User: What is the target, and where does the binder sit?

Reply: It is a thioesterase domain-containing protein from Chitinibacteraceae. An 83-residue helical minibinder lies against a helical patch and its neighbouring loops. All structures and outcomes here are predicted, not measured.

User: Here is the target: MTQAWTLWSKAMAEKALPGYFGEVMAWFEGLPQCKTLGLRHVASEAGKVTLELPFQEALIGNPETRVVHGGAVTTLIDTASGTSLFTLLPAPEAIATLDLRIDYLRPAKPDAPIFCTAECYRLTEHIAFTRATAYQDDIAKPVAYAVATFARGTSHGKEA

And the starting binder: SEAFKREAKGLLDFMLQYIDSEDSYQLAREALLKRKNKVSGEDAKVVQEQIDLLDEFRKNVDLNDPDSIAKTYEKIAKAIFAN

Predicted structure:
Amino acid sequence: MTQAWTLWSKAMAEKALPGYFGEVMAWFEGLPQCKTLGLRHVASEAGKVTLELPFQEALIGNPETRVVHGGAVTTLIDTASGTSLFTLLPAPEAIATLDLRIDYLRPAKPDAPIFCTAECYRLTEHIAFTRATAYQDDIAKPVAYAVATFARGTSHGKEA
Amino acid sequence: SEAFKREAKGLLDFMLQYIDSEDSYQLAREALLKRKNKVSGEDAKVVQEQIDLLDEFRKNVDLNDPDSIAKTYEKIAKAIFAN
């Protein structure tokens, strides 16, 4: 099981990205919620997307504690996870989150960006499975870990 | 090619499902124009057809009315996949 996942991940890392990926990624970066948060694409390869949530004072919910608003971290994770599918899908298609579970492991430090690296590790005809790690300076000490599932082919009127 | 045409249809259908404002419409249109500028010949014509369908969506939709958005999307989606 674990060795099969490692082999799958290595095989995916060698594939070229779909030609349309840049357009889809730019679309997500331009959405109002992503622009408000300043989310930006850092890197991608087949199966993986890394996004950055830069620090902004507006993201602080309580000025005394300087804790980053949890909704911003959730949006970073959801966006990275969803966009990772488009590194593998042969054509863009509408997707919908079926399940997203986030384990918040430690508070995010203020005055530093948060990164999220998400991986689509299983892609079936109807469902995609992702895992993601949100971190700051050390991925081994993550802010959050997440798993998600996505429905494929949610487009109205679309048939096989 | 058929693969390029399939990608173009998918991209437009994908973007249409998320358009709910003038800003998101303009974002979609800008993305398609950039894609058109990267190709030529028959592929550029395919992208132009998608731009025309996006513009038809914008012309017919009331972005302040979720029912209008859903109904107009269904009409345009049928046109996307009829070709």
């Amino acid at each position: 099981m674990t060795q099969a996942w490692t082999l799958w991940s290595k095989a995916m890392a060698e594939k070229a990205l779909p030609g349309y990926f840049g357009e889809v990624m730019a679309w997500f970066e331009g959405l109002p919620q992503c622009k408000t948060l300043g989310l930006r694409h850092v890197a991608s390869e087949a199966g993986k997307v890394t996004l950055e949530l830069p620090f902004q004072e507006a993201l602080i919910g309580n000025p005394e504690t300087r804790v980053v608003h949890g909704g911003a971290v959730t949006t970073l994770i959801d966006t990275a996870s969803g966009t990772s599918l488009f590194t593998l899908l042969p054509a863009p298609e509408a997707i919908a989150t079926l399940d997203l579970r986030i384990d918040y492991l430690r508070p995010a430090k203020p005055d530093a960006p948060i990164f999220c690296t998400a991986e689509c590790y299983r892609l079936t005809e109807h469902i995609a499975f992702t895992r993601a790690t949100a971190y700051q300076d050390d991925i081994a000490k993550p802010v959050a870990y997440a798993v998600a599932t996505f429905a494929r082919g949610t487009s109205h009127g679309k048939e096989a | 090619s058929e693969a390029f045409k399939r990608e173009a249809k998918g991209l437009l259908d994908f973007m249409l499902q998320y358009i709910d404002s003038e800003d998101s419409y303009q974002l979609a249109r800008e993305a398609l124009l950039k894609r058109k500028n990267k190709v030529s010949g028959e592929d550029a014509k395919v992208v132009q057809e998608q731009i025309d369908l996006l513009d038809e969506f914008r012309k017919n939709v009331d972005l302040n009315d979720p029912d209008s958005i859903a109904k107009t999307y269904e009409k345009i989606a049928k046109a996307i996949f009829a070709n």

Does E7F with E74I improve or worsen binding?

Reply: It worsens predicted binding. Binder Glu7, in helix 1, rests against target Tyr20 and Ala91, while Glu74, in helix 4, grazes target His156. Both acids become hydrophobic, but the variant has no reliable pose to show which swap matters.

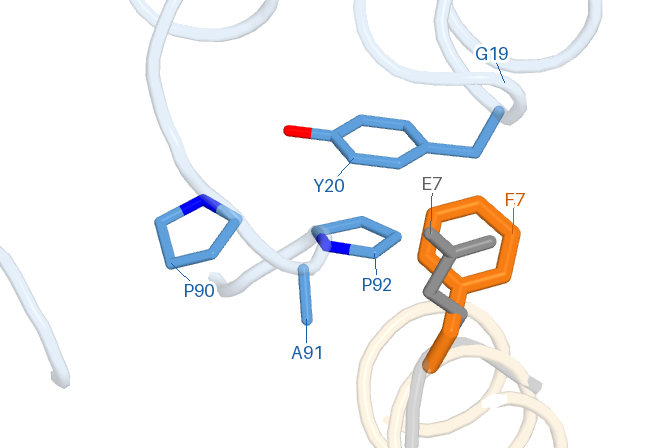
E7F overlaid on the earlier pose, with the old side chain gray, the new one orange, and target residues including Tyr20 and Ala91 blue. In every panel, a dashed line is a polar contact in that particular model; the description keeps to bonds found in a majority of the models.

User: Would E7M with F14E bind better or worse than the current lead?

Reply: Worse, in the prediction. Binder Phe14, in helix 1, nestles among target Val24, Trp27, Phe28, Phe86 and Glu93. A charge probably suits that largely oily pocket poorly, though the new pose is uncertain and E7M may contribute.

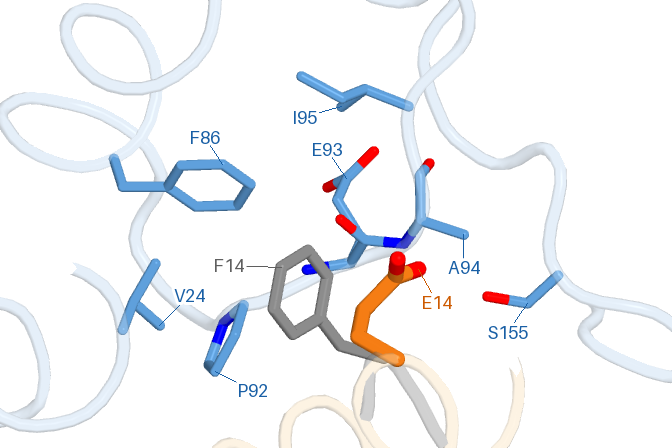
F14E overlaid on the earlier pose, near target Val24, Phe86 and Glu93.

User: Is the E7Q and N64D variant a weaker or stronger partner?

Reply: Weaker, as modelled. Binder position 7 loses its charge, and loop position 64, which had no lasting target contact, gains one. Without a dependable pose, the contacts leave this unexplained.

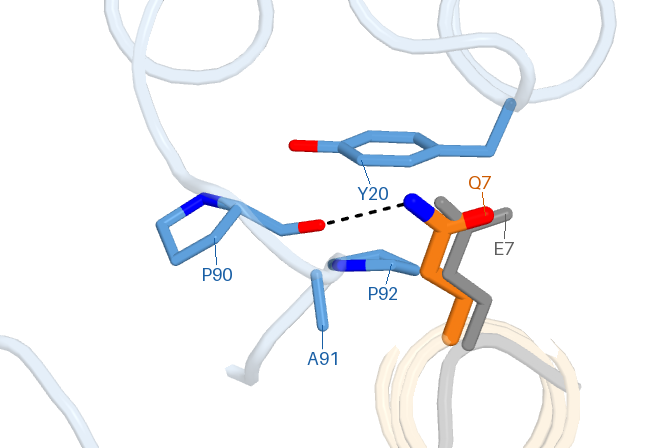
E7Q beside target Tyr20 and Ala91.

User: True or false: with Y18V and R35K, the binder no longer binds as well.

Reply: True, it is predicted to bind less well. Binder Tyr18, in helix 1, touches target Trp27 and hydrogen-bonds to the Ile95 backbone. Binder Arg35, in helix 2, forms a salt bridge with target Glu23. Either shorter replacement might lose its reach, but their placement is unresolved.

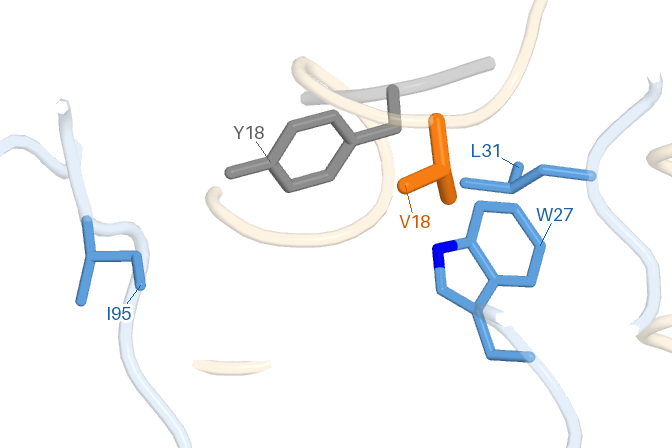
Y18V overlaid on the earlier pose, near target Trp27 and Ile95.

User: Is L27W with E74L likely to strengthen binding?

Reply: No, it is expected to weaken it. Binder Leu27, in helix 2, lies against target Trp27 and Gly30. Tryptophan may be too bulky there, but no clear pose emerges, and the acid near target His156 disappears too.

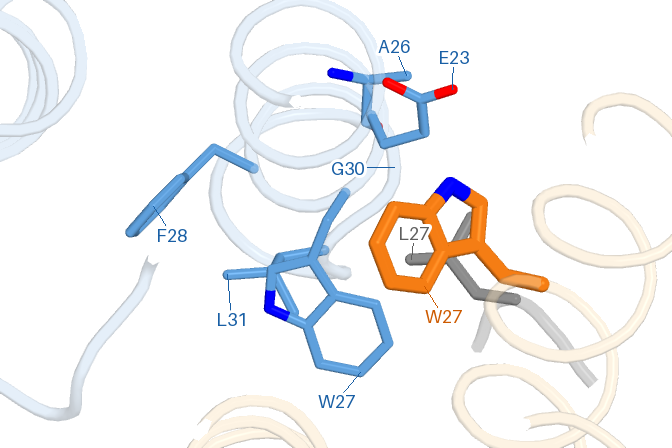
L27W overlaid on the earlier pose, near target Trp27 and Gly30.

User: Does Y18L alone improve or worsen binding?

Reply: It worsens computed binding, so the start remains the current lead. Leucine cannot make tyrosine's hydrogen bond to target Ile95 or offer Trp27 a ring. Although the pose is uncertain, hydrophobicity alone seems insufficient here.

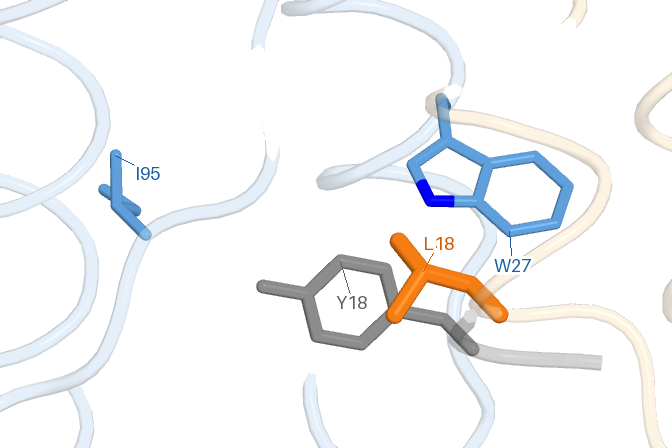
Y18L beside target Trp27 and Ile95.

User: Would S24M with Y73K bind better or worse?

Reply: Far better, by prediction, and both swaps carry forward. In helix 2, binder Ser24 only brushes target Trp27, whereas Met24 settles against Trp27, Leu31 and Pro32. In helix 4, binder Tyr73 touches target His156 and hydrogen-bonds to its backbone, while Lys73 holds no stable contact. The added hydrophobic packing plausibly drives the gain, but this trial cannot separate the swaps.

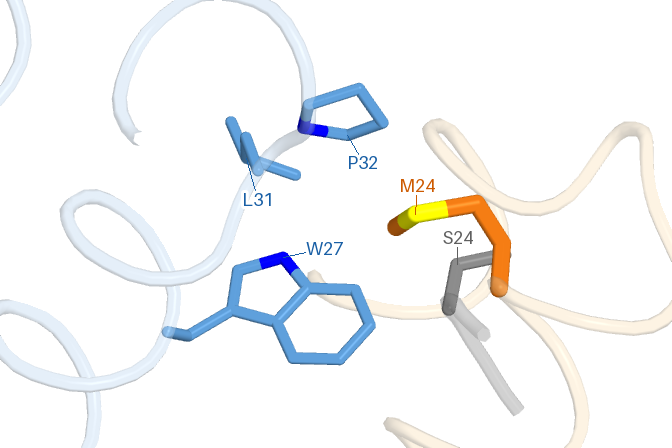
S24M beside target Trp27, Leu31 and Pro32.

User: Does Y18H make a weaker or stronger partner?

Reply: Weaker, the model suggests. In the current lead, binder Tyr18 leans on target Trp27 and Leu31. Histidine keeps both contacts and adds a hydrogen bond to Trp27, while binder Phe81 loses target Lys158. The smaller, more polar ring may cover this patch less well.

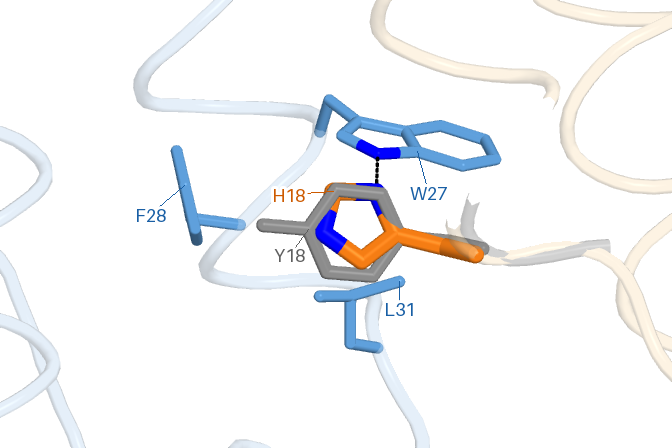
Y18H beside target Trp27, Phe28 and Leu31.

User: True or false: with A31I, binding falls below that of the current lead.

Reply: False; predicted binding improves, and the swap is kept. Binder Ala31, in helix 2, makes no consistent contact, but isoleucine reaches target Glu23, Ala26 and Trp27, apparently filling a gap. Elsewhere, binder Leu11 gains target Glu23, and binder Phe81 loses target Lys158.

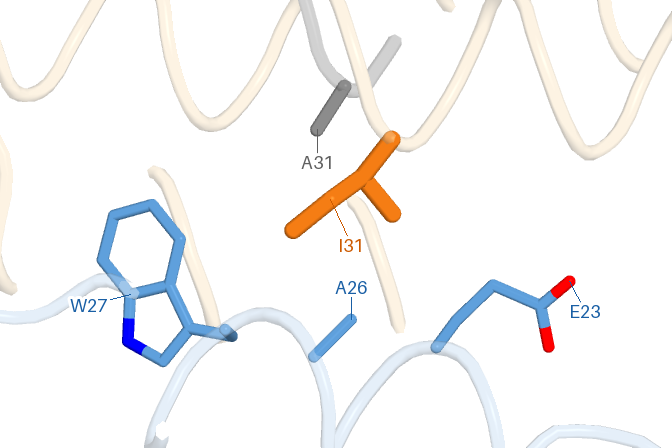
A31I beside target Glu23, Ala26 and Trp27.

User: Is E7F with N37D likely to strengthen binding?

Reply: No, the prediction is weaker. Binder position 7 touches target Tyr20 either way, and position 37, in helix 2, stays off the interface. Binder Arg35 gains a hydrogen bond to the target's Gly19 backbone, but binder Lys38 loses its salt bridge to target Glu23, which may cost more.

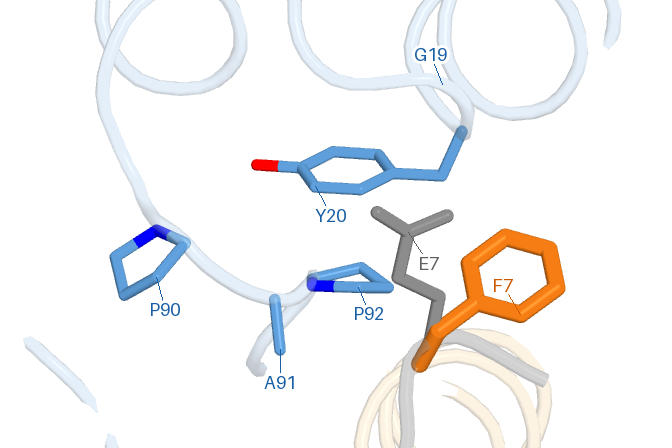
E7F near target Gly19, Tyr20 and Ala91.

User: Does E7F with L27K improve or worsen binding?

Reply: It greatly worsens modelled binding. Binder Phe7 touches target Ala91 instead of Tyr20. Binder Lys27 gives up leucine's contacts with target Trp27 and Gly30 and approaches target Lys35, suggesting repulsion. Target Glu23 also loses its packing with binder Arg35 and its salt bridge with Lys38.

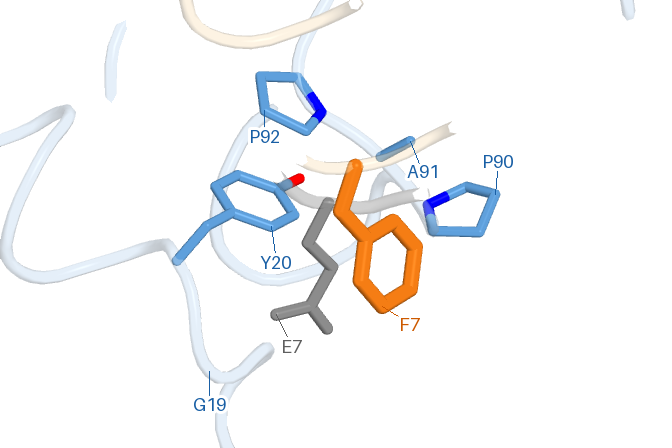
E7F near target Tyr20, Ala91 and Pro92.

User: Would F14D bind better or worse?

Reply: Far worse, as computed, with no trustworthy pose. Binder Phe14 fills the pocket lined by target Val24, Trp27, Phe28 and Phe86. Short, charged aspartate probably leaves it underfilled and is costly to bury.

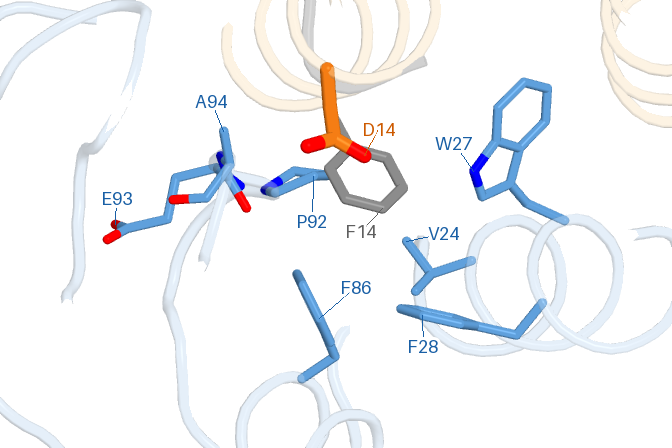
F14D overlaid on the earlier pose, among target Val24, Trp27, Phe28 and Phe86.

User: Is the G10L and L27K variant a weaker or stronger partner?

Reply: Apparently neither; predicted binding is about the same, and the current lead stays. In helix 1, binder Leu10 presses on target Pro92, which glycine only skimmed. Binder Lys27 here keeps leucine's contacts with target Trp27 and Gly30, presumably through its hydrocarbon stem. The swaps could each be neutral or could cancel out.

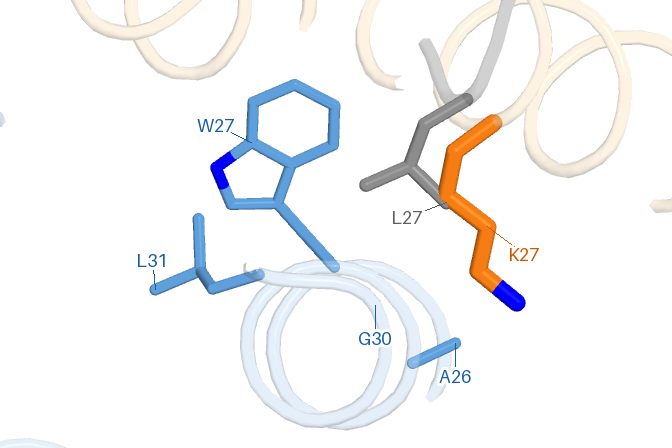
L27K beside target Trp27 and Gly30.

User: True or false: with E7F and R35I, the binder no longer binds as well.

Reply: True, according to the prediction. Binder Phe7 keeps target Tyr20 and adds Glu23. Binder Ile35 still touches Glu23 but cannot pair with its charge, and the Lys38 salt bridge goes too. Binder Leu11 also loses target Pro92. Lost charge pairing is a plausible cause.

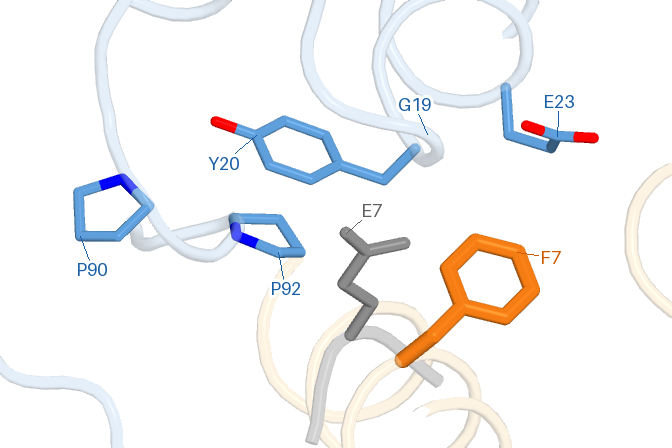
E7F near target Tyr20 and Glu23.

User: Is I31A with R35I likely to strengthen binding?

Reply: No, weaker binding is expected. Returning binder position 31 to alanine removes its contacts with target Glu23, Ala26 and Trp27, while Ile35 touches Glu23 without arginine's salt bridge. A new hydrogen bond from binder Gln17 to the target's Ile95 backbone seems not to compensate.

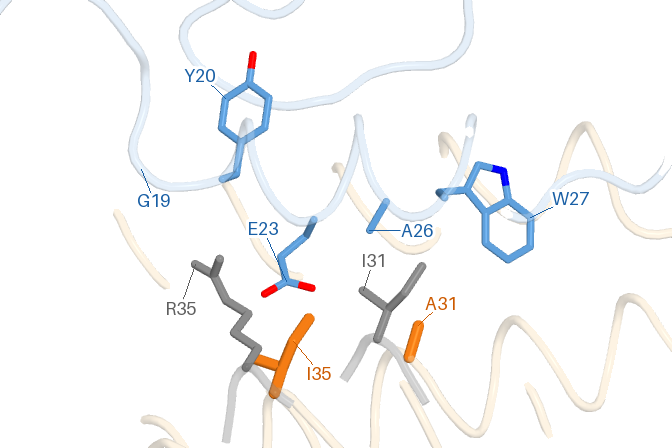
R35I and I31A beside target Glu23, Ala26 and Trp27.

User: Does F14M with L27Y improve or worsen binding?

Reply: It improves predicted binding, and both swaps are kept. Binder Met14, flexible and hydrophobic, retains phenylalanine's pocket contacts. Binder Tyr27 keeps target Trp27 and Gly30 and adds Ala26, hydrogen-bonding to its backbone. Binder Tyr18 also gains target Phe28 and Leu31. Neither swap can be credited alone.

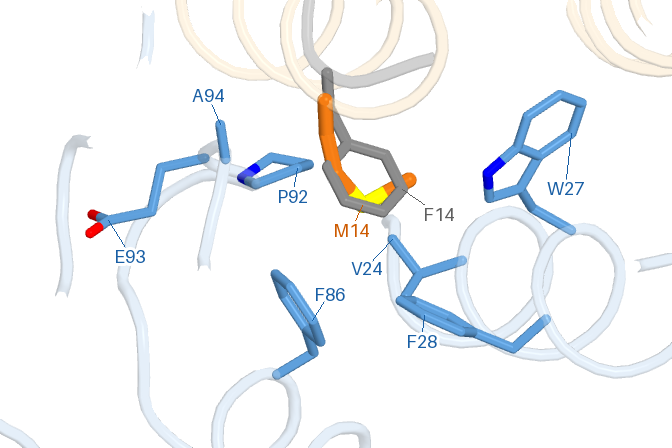
F14M among target Val24, Trp27, Phe28 and Phe86.

User: Which design is best overall?

Reply: The one carrying F14M, S24M, L27Y, A31I and Y73K. It has a confidently modelled interface and is predicted to bind far better than the start.

Its sequence is: SEAFKREAKGLLDMMLQYIDSEDMYQYAREILLKRKNKVSGEDAKVVQEQIDLLDEFRKNVDLNDPDSIAKTKEKIAKAIFAN

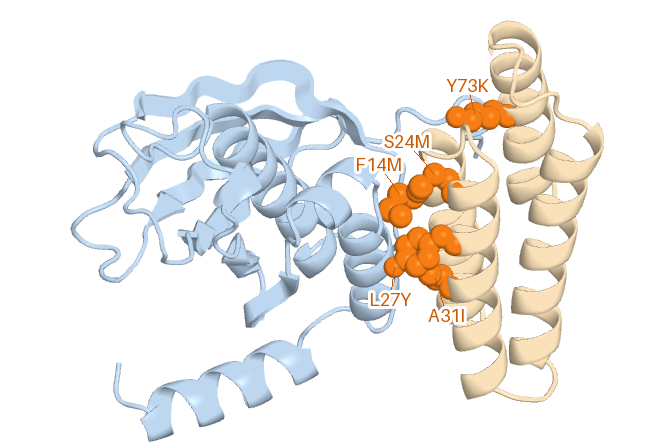
The final complex, with the target pale blue, the binder pale orange, and side chains that differ from the start as orange spheres.

User: What does this target want from a binder?

Reply: The predictions favor hydrophobic cover around target Trp27. On the binder, that means phenylalanine or methionine in the pocket at 14, tyrosine at 18 and isoleucine at 31. Methionine at 24 and tyrosine at 27 extend that cover, though each is seen only alongside another swap. At the edge, the predictions favor keeping binder Arg35 and Lys38 paired with target Glu23, and binder Glu7 beside target Tyr20, although that evidence also comes from combined swaps.

They disfavor an acid at binder position 14, smaller side chains at 18, alanine at 31, and changes that sacrifice the salt bridges to target Glu23.